# Designing a minibinder for an acidic surface of TsaE

How does a protein grip a surface crowded with carboxylates? These groups are comfortable in water, and covering them carries a cost that new contacts must repay. That is the problem at this site on TsaE, a tRNA threonylcarbamoyladenosine biosynthesis protein from Pirellulaceae, where glutamates and aspartates mingle with a few nonpolar residues.

Target sequence: MTTLTLSNIDLARLDKLASAIVAGFPSRAVIGLVGTLGAGKTTFTQALAAAMGIDPEDVTSPTFTLLSSYAARLPSGEIQLHHLDAYRIGDEDEFLELGVEELFEAPRSWTLIEWADRVESVLPTETLWITMEVDPAGGESPARIVTFASEDAVWRPALESLRRDAQSWGAVVR

Starting minibinder, 75 residues: LNPSEARAYLKGLWKLFRLVFRRSRKLVKDEGNKKRGLEYYQKVDKAVHNLDVEKAEETFRDYLRFVRENILKEQ

Here is the predicted structure of the unmutated complex.
């Protein structure tokens, strides 16, 4: 299990986090985004989209659309961003019937899944889990704790690089 | 098998397993058996990811036995 926890992530640091993710993550990724309603999952997704050259106003909560796809940019070139919301998916069987798992194998694509814990059992082993929580020690500013975790050691170099970047912006790193 | 050959083989095995899993999944009524089925799914996924051909094949065979003995017998 490879993990990284970042605390004291306010809105300004969220933008820095998104930029660092876009700069350092591989061109094919399955990313599970977990957190309670109001934890900032959509704001984070919009920050990622902006860093990838997508108009953040085009990225809305996909609860009713289920799946939206965008042409996106990484430093390594163009990719597809697939934004999926599992909130209304009743169980793993409904998810499998959608056939979206074929996206996970597509080269040069990111599949970002909100409420991914609802379908955890059918997500691939290489999934990077991003958990967002309200930081109870945030003081006067609303801040978040953002935890990155994967069972796949392939994520270790990207998360080590992110750890170093986050220290430079004043995030609390664990 | 070398790693390139193992990847190609396991890619095919994984696609076949997912096809079988989706079809057999429609027959599962019992919540305990639904949970057990997902455990097999996760084990095959991990074996494929780790390039563990023997474990992937063994787990796929175990899944088929599970379906025969626990799902189809109840039909």
């Amino acid at each position: 299990m490879t993990t990284l926890t970042l605390s004291n992530i306010d809105l300004a640091r969220l933008d820095k986090l998104a930029s660092a993710i876009v700069a350092g993550f591989p061109s094919r990724a399955v990313i599970g985004l977990v957190g309670t309603l109001g934890a900032g999952k959509t704001t984070f997704t919009q920050a990622l989209a902006a860093a990838m050259g997508i108009d953040p106003e085009d990225v809305t909560s996909p609860t009713f659309t289920l799946l939206s796809s965008y042409a996106a940019r990484l430093p390594s070139g163009e990719i597809q961003l697939h934004h999926l919301d599992a909130y209304r998916i009743g169980d793993e069987d409904e998810f499998l019937e959608l056939g979206v798992e074929e996206l996970f194998e597509a080269p040069r694509s990111w599949t970002l899944i909100e409420w991914a814990d609802r379908v955890e059992s059918v997500l691939p082993t290489e999934t990077l889990w991003i958990t967002m929580e309200v930081d109870p020690a945030g003081g006067e500013s609303p801040a978040r704790i953002v935890t990155f975790a994967s069972e796949d050691a392939v994520w270790r170099p990207a998360l080590e690089s992110l750890r170093r970047d986050a220290q430079s912006w004043g995030a609390v790193v664990r | 098998l070398n790693p390139s050959e193992a990847r190609a083989y396991l890619k095919g095995l994984w696609k076949l397993f997912r096809l079988v899993f989706r079809r057999s999944r429609k027959l599962v009524k019992d919540e305990g058996n639904k949970k057990r089925g997902l455990e097999y799914y996760q084990k095959v996924d991990k074996a494929v990811h780790n390039l563990d051909v023997e474990k992937a094949e063994e787990t796929f065979r175990d899944y088929l036995r599970f379906v025969r003995e626990n799902i189809l017998k109840e039909q």

All structures and outcomes here are computed predictions, untested by experiment. The starting binder has no reliable modelled position on the target. Each round makes substitutions in the working design, meaning the best binder so far, and is judged against it.

## Round 1

Q: What happens with glycine in place of Tyr41 and lysine in place of Gln42?

A: Predicted binding is stronger, and both substitutions are kept. The binder now docks, with Lys42 on its second helix resting against target Ser121 and hydrogen bonding to the backbone of target Glu120 and Leu123. Gly41 makes no lasting contact. Lysine suits backbone carbonyls, though either change could be responsible.

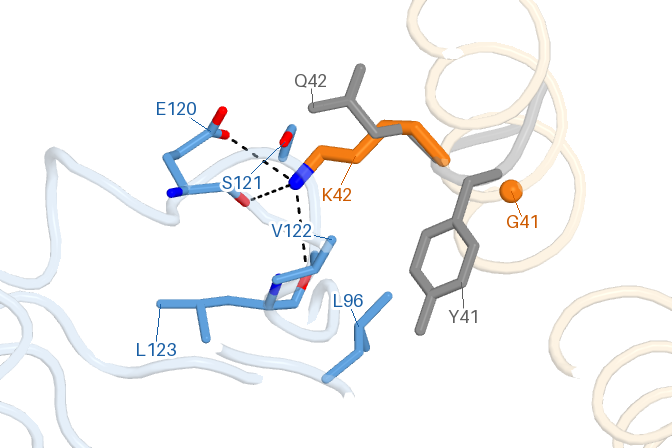
Lysine in place of Gln42 and glycine in place of Tyr41 near target Leu96 and Glu120 to Leu123, with old side chains gray, new ones orange and target residues blue. Only one of the repeated predictions is pictured each time, with dashes for its possible hydrogen bonds; the description keeps to bonds found in a majority of the models.

## Round 2

Q: What about serine in place of Arg22 and glutamate in place of Leu38?

A: Predicted affinity is much lower, so neither stays. In the working design, Arg22 on the first helix touches target Leu96 and forms a salt bridge with target Glu101, while Leu38 on the second lies against target Glu92. The variant no longer docks reliably, plausibly because serine lacks reach and charge and glutamate faces another acid.

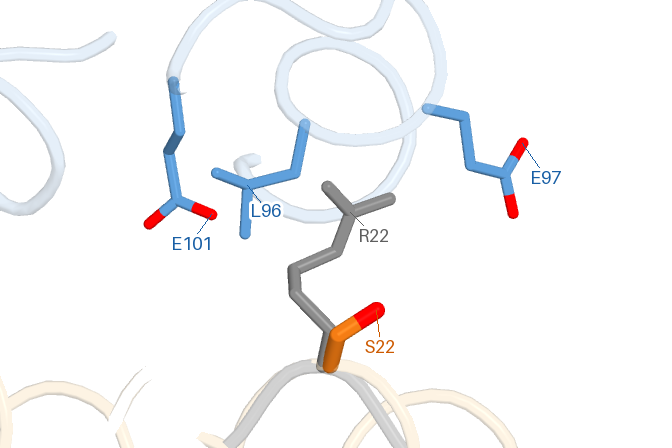
Serine in place of Arg22, overlaid on the earlier pose beside target Leu96, Glu97 and Glu101.

## Round 3

Q: How do methionine in place of Arg22 and threonine in place of Asp45 fare?

A: They are expected to hurt badly and are dropped. No dependable complex emerges. Methionine cannot reproduce the Arg22 salt bridge, and threonine may miss the hydrogen bonds that Asp45, on the second helix, makes to the backbone and side chain of target Thr125.

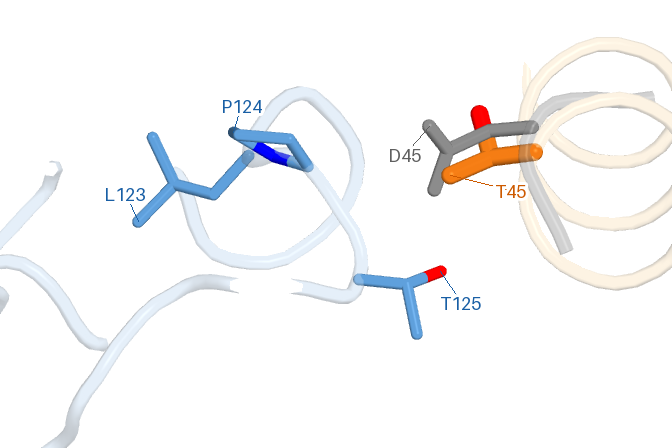
Threonine in place of Asp45, overlaid on the earlier pose beside target Leu123, Pro124 and Thr125.

## Round 4

Q: What follows from lysine in place of Arg18 and glutamine in place of Arg23?

A: Predicted binding is weaker, and the working design stands. Of these first-helix residues, Arg18 lies against target Glu101 and Arg23 has no regular partner. The variant's placement is uncertain; perhaps lysine cannot replace arginine's broad, flat tip.

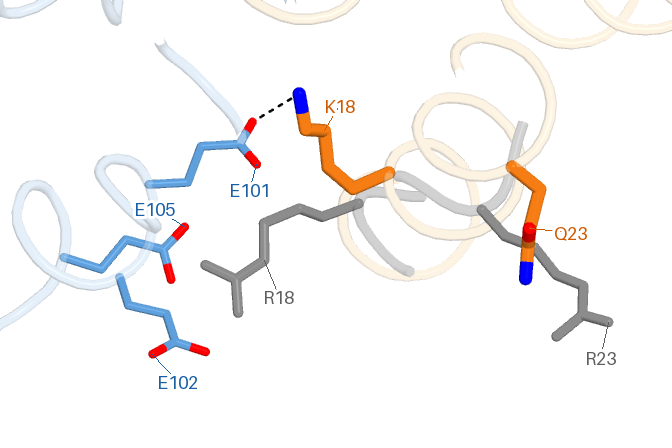
Lysine in place of Arg18 and glutamine in place of Arg23, with target Glu101, Glu102 and Glu105.

## Round 5

Q: What comes of tyrosine in place of Gly41 and tyrosine in place of Asn50?

A: The pair is predicted to boost binding and is carried forward. Two idle second-helix positions gain contacts: Tyr41 with target Val122 and Tyr50 with target Thr125. Binder Phe21 also settles on target Leu96, and binder Asp45 no longer crowds target Glu126. Together these gains seem to outweigh Arg22 losing its salt bridge to target Glu101.

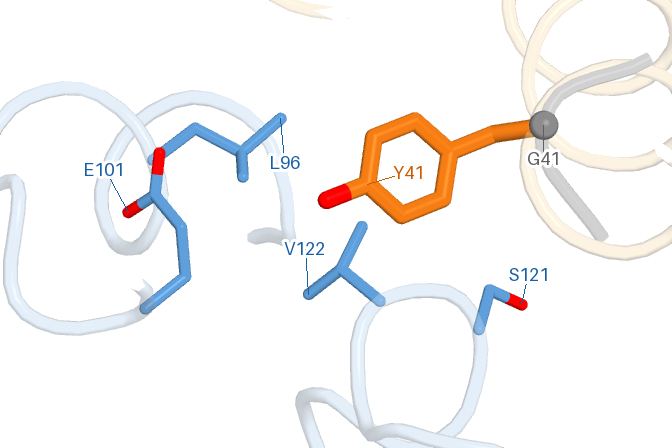
Tyrosine in place of Gly41, with target Leu96, Glu101, Ser121 and Val122.

## Round 6

Q: What about glutamine in place of Arg23 and methionine in place of Val44?

A: Predicted affinity is higher, so both join the working design. Neither position steadily touches the target before or after, and binder Arg22 loses a salt bridge to target Glu97. The contacts do not explain this gain.

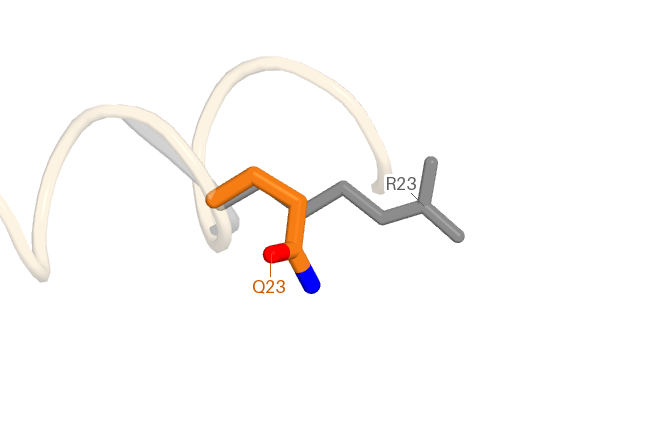
Glutamine in place of Arg23, with no target residue near enough to draw.

## Round 7

Q: How do serine in place of Asn2 and glutamine in place of Arg25 fare?

A: They are predicted to diminish binding and are discarded. Loop position 2 stays out of contact. On the first helix, Gln25 still leans on target Asp93 but cannot form arginine's salt bridge to it, the likelier cause.

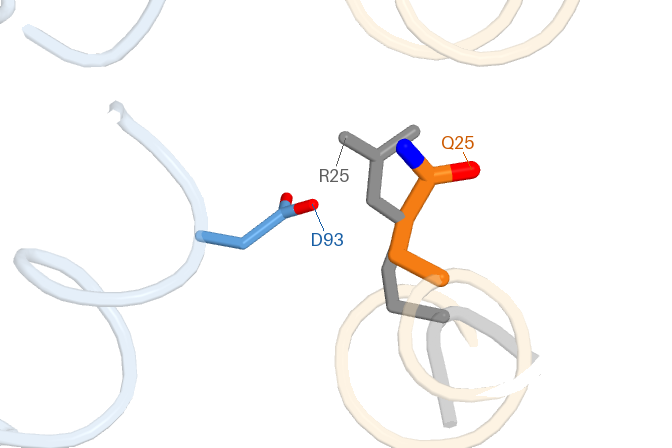
Glutamine in place of Arg25, beside target Asp93.

## Round 8

Q: What if glutamine in place of Arg25 comes with tyrosine in place of His49?

A: Predicted binding is far weaker, and neither is kept. The binder loses its defined placement. Besides giving up the Arg25 salt bridge, it replaces a second-helix histidine that fits against target Thr125, Glu126 and Asp152, hydrogen bonding to the last. Tyrosine may be too large there.

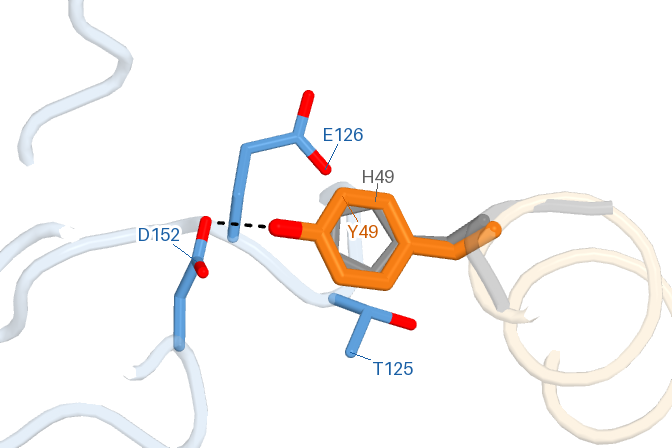
Tyrosine in place of His49, with target Thr125, Glu126 and Asp152.

## Round 9

Q: What happens with glutamine in place of Asp45 and aspartate in place of Tyr50?

A: Predicted affinity is much lower, leaving the working design unchanged. Gln45 still touches target Pro124 but trades the hydrogen bonds with target Thr125 for bonding to the backbone of target Leu123. Asp50 loses the ring's contact with Thr125, and binder Lys46 loses its salt bridge to target Glu151. The hold on these target loops appears to loosen.

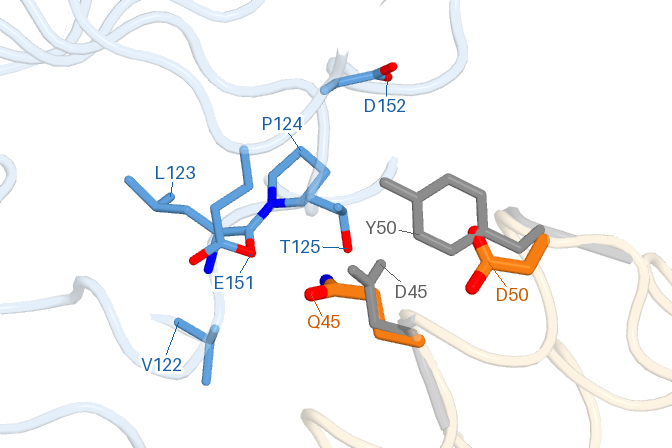
Glutamine in place of Asp45 and aspartate in place of Tyr50, with target Val122 to Thr125, Glu151 and Asp152.

## Round 10

Q: What follows from tyrosine in place of Phe21 and glutamate in place of Asp45?

A: The substitutions are expected to help, and both stay. On the first helix, Tyr21 only grazes target Asp93 and Leu96, whereas phenylalanine sat against Leu96. Glu45, one carbon longer than aspartate, keeps the hydrogen bonds to target Thr125 and lies against both it and Pro124, despite the nearby negative charge of target Glu126.

Elsewhere, target Glu101 gains a salt bridge from binder Arg18 and a hydrogen bond from binder Tyr41, while binder His49 packs less closely with target Asp152. The longer acid may let the binder seat differently.

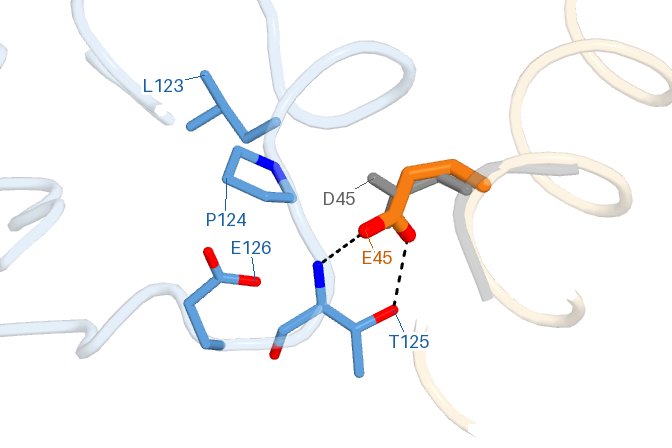
Glutamate in place of Asp45, with target Leu123 to Glu126.

## Round 11

Q: What about serine in place of Val28 and aspartate in place of Glu45?

A: Predicted binding is much weaker, so the pair is dropped. Loop position 28 has no steady target partner either way. Asp45 keeps its hydrogen bonds to target Thr125 but loses the packing there. The Arg18 salt bridge and Tyr41 hydrogen bond to target Glu101 vanish, although binder Tyr21 now rests on target Leu96.

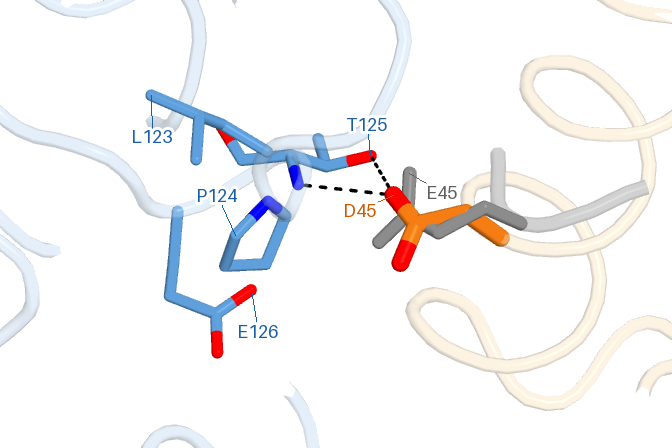
Aspartate in place of Glu45, with target Leu123 to Glu126.

## Round 12

Q: How does glutamine in place of Lys43 fare with aspartate in place of Glu45?

A: This is expected to hurt greatly and is not kept. Neither second-helix residue at position 43 engages the target. Binder His49 regains packing with target Asp152, but position 45 again covers less of target Thr125, and the same links to target Glu101 break.

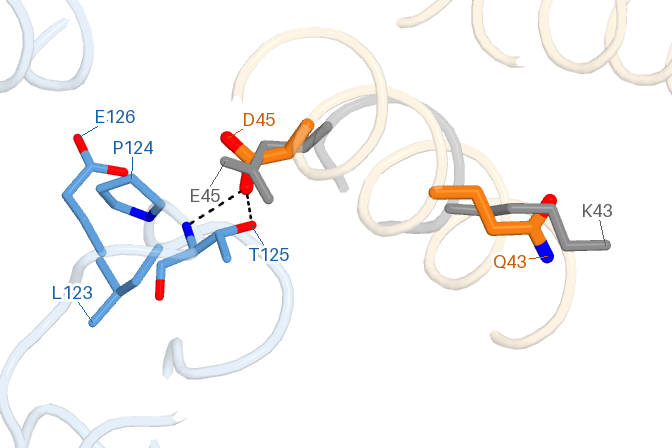
Aspartate in place of Glu45 and glutamine in place of Lys43, with target Leu123 to Glu126.

## Round 13

Q: What comes of asparagine in place of Asp30 and aspartate in place of Glu45?

A: Predicted affinity is far lower, and the working design stands. Loop position 30 makes no lasting contact in either form. Added packing, of binder Tyr21 on target Leu96 and binder His49 on target Asp152, apparently cannot offset losing the bonds to target Glu101.

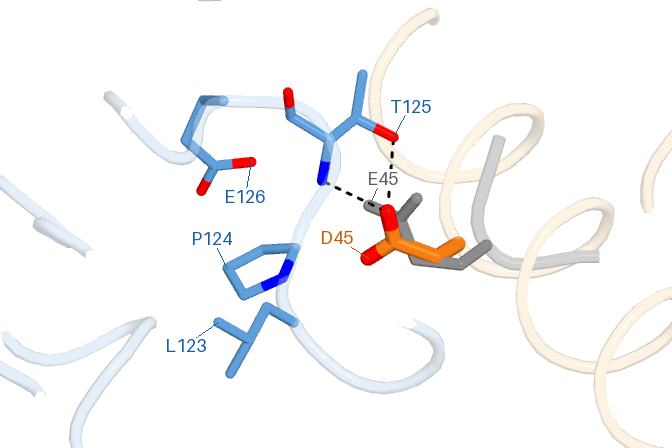
Aspartate in place of Glu45, beside target Pro124, Thr125 and Glu126.

## Round 14

Q: What happens with arginine in place of Pro3 and aspartate in place of Glu45?

A: The pair is predicted to diminish binding sharply and is discarded. Position 3, early in the first helix, remains out of contact, and the gains and losses elsewhere match round 13. Here Asp45 also stays close to the like charge of target Glu126.

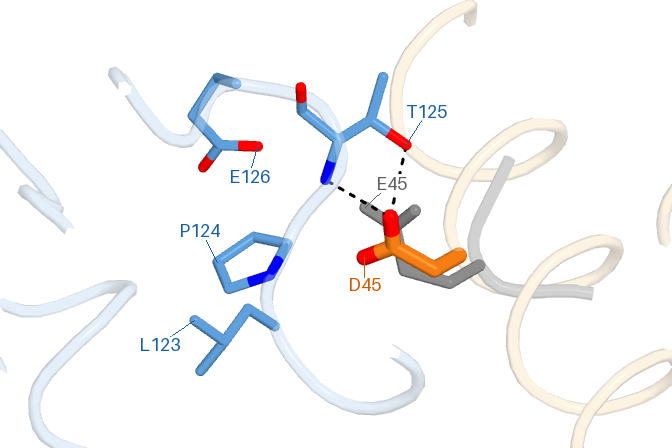
Aspartate in place of Glu45, near target Leu123 to Glu126.

## Round 15

Q: What about glutamine in place of Arg25 and aspartate in place of Glu45?

A: Predicted binding is far weaker, so neither stays. Gln25 merely brushes target Asp93, with no salt bridge, and Asp45 loses packing on target Thr125. A new salt bridge from binder Lys34 to target Asp91 does not compensate. Aspartate is common to rounds 11 to 15, which suggests that length at position 45 matters, though it is never changed alone.

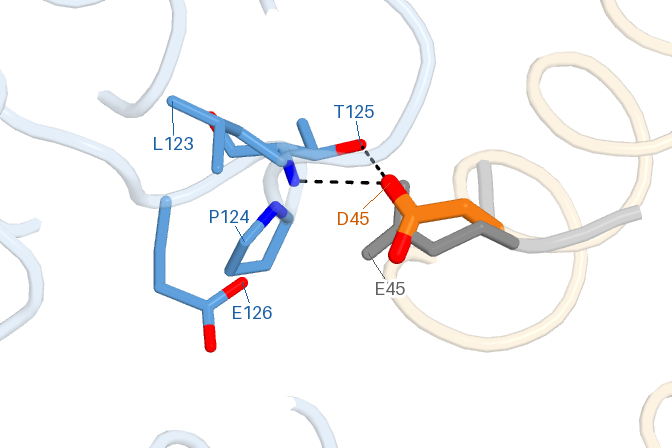
Aspartate in place of Glu45, alongside target Leu123 to Glu126.

## Round 16

Q: How do lysine in place of Arg25 and phenylalanine in place of Tyr50 fare?

A: Predicted affinity is lower, and both are set aside. Phe50 preserves the contact with target Thr125. Lys25 still touches target Asp93 but swaps the salt bridge for a backbone hydrogen bond, while binder Tyr21 gains a hydrogen bond to the same residue. Positive charge alone may be insufficient here, though the missing Tyr50 hydroxyl could also count.

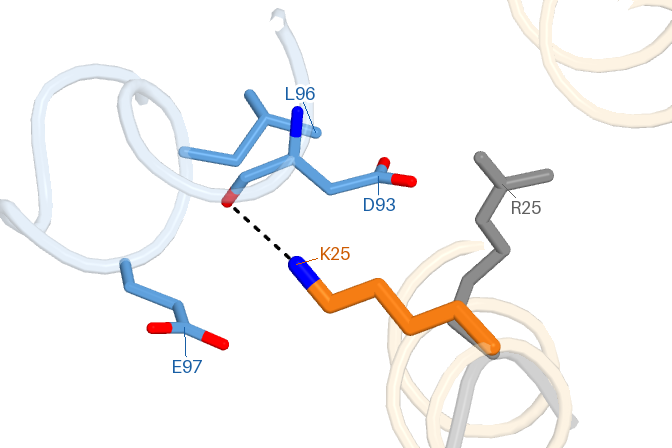
Lysine in place of Arg25, with target Asp93, Leu96 and Glu97.

## Round 17

Q: What follows from isoleucine in place of both Arg18 and Glu45?

A: The substitutions are expected to hurt severely and are dropped. No convincing docking remains. Nonpolar isoleucine can supply neither the Arg18 salt bridges to target Glu101 and Glu105 nor the Glu45 hydrogen bonds to target Thr125, so each helix probably loses an anchor.

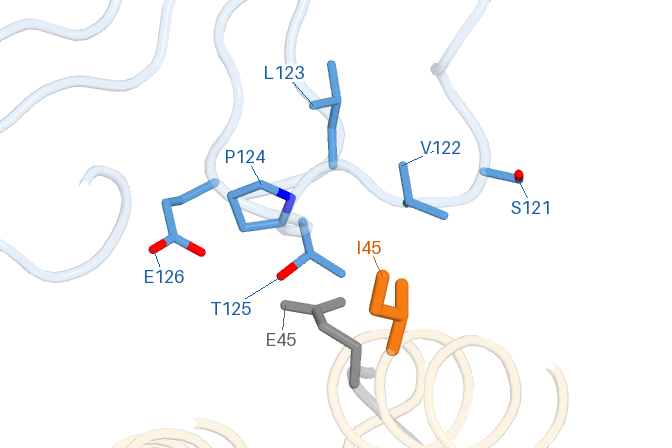
Isoleucine in place of Glu45, with target Ser121 to Glu126.

## Round 18

Q: What comes of phenylalanine in place of Tyr21 and isoleucine in place of Glu39?

A: Predicted binding is stronger, and both are kept. Phe21 still grazes target Leu96 but no longer Asp93, and second-helix position 39 stays out of contact. Binder Lys42 regains a hydrogen bond to the backbone of target Leu123. Removing a negative charge may suit this acidic target, but the direct contacts explain little.

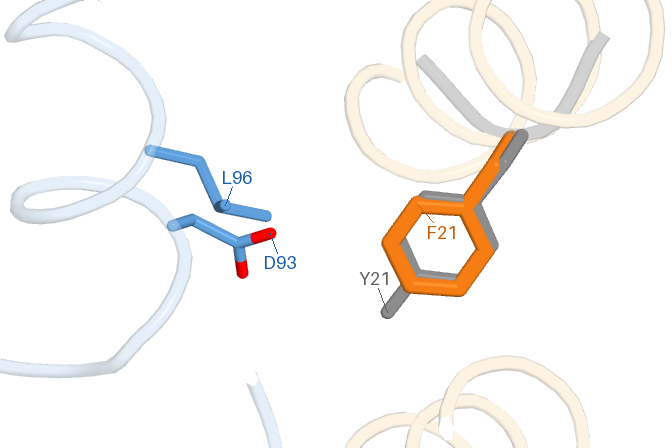
Phenylalanine in place of Tyr21, with target Asp93 and Leu96.

## What this target wants

The best design overall comes from round 18, with a confidently modelled interface and far stronger predicted binding than the start.

Final sequence: LNPSEARAYLKGLWKLFRLVFRQSRKLVKDEGNKKRGLIYYKKMEKAVHYLDVEKAEETFRDYLRFVRENILKEQ

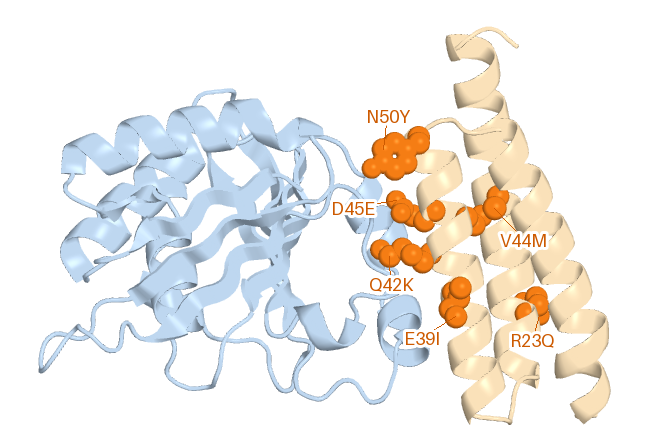
The final complex, with the target pale blue, the binder pale orange and side chains that differ from the start as orange spheres.

On the binder's first helix, the predictions favor arginines: Arg18 pairs with target Glu101 and Glu105, Arg25 pairs with target Asp93, and Arg22 holds target Leu96 through packing and a backbone hydrogen bond. Binder Trp14, never varied, hydrogen bonds to target Glu105.

On the second helix, they favor glutamate at position 45, long enough both to hydrogen bond with target Thr125 and to lie against it. Bulky binder residues supply further packing, Leu38 on target Glu92 and Ser121, Tyr41 among target Leu96, Glu101 and Val122, and Tyr50 on target Thr125. Binder Lys42, Lys46 and His49 offer polar partners to the target's Leu123 backbone, Glu151 and Asp152, respectively.

The predictions argue against replacing the contacting arginines, even with lysine, shortening or neutralizing Glu45, enlarging His49, or putting acids at positions 38 and 50. Because the substitutions come in pairs, each of these preferences remains an inference.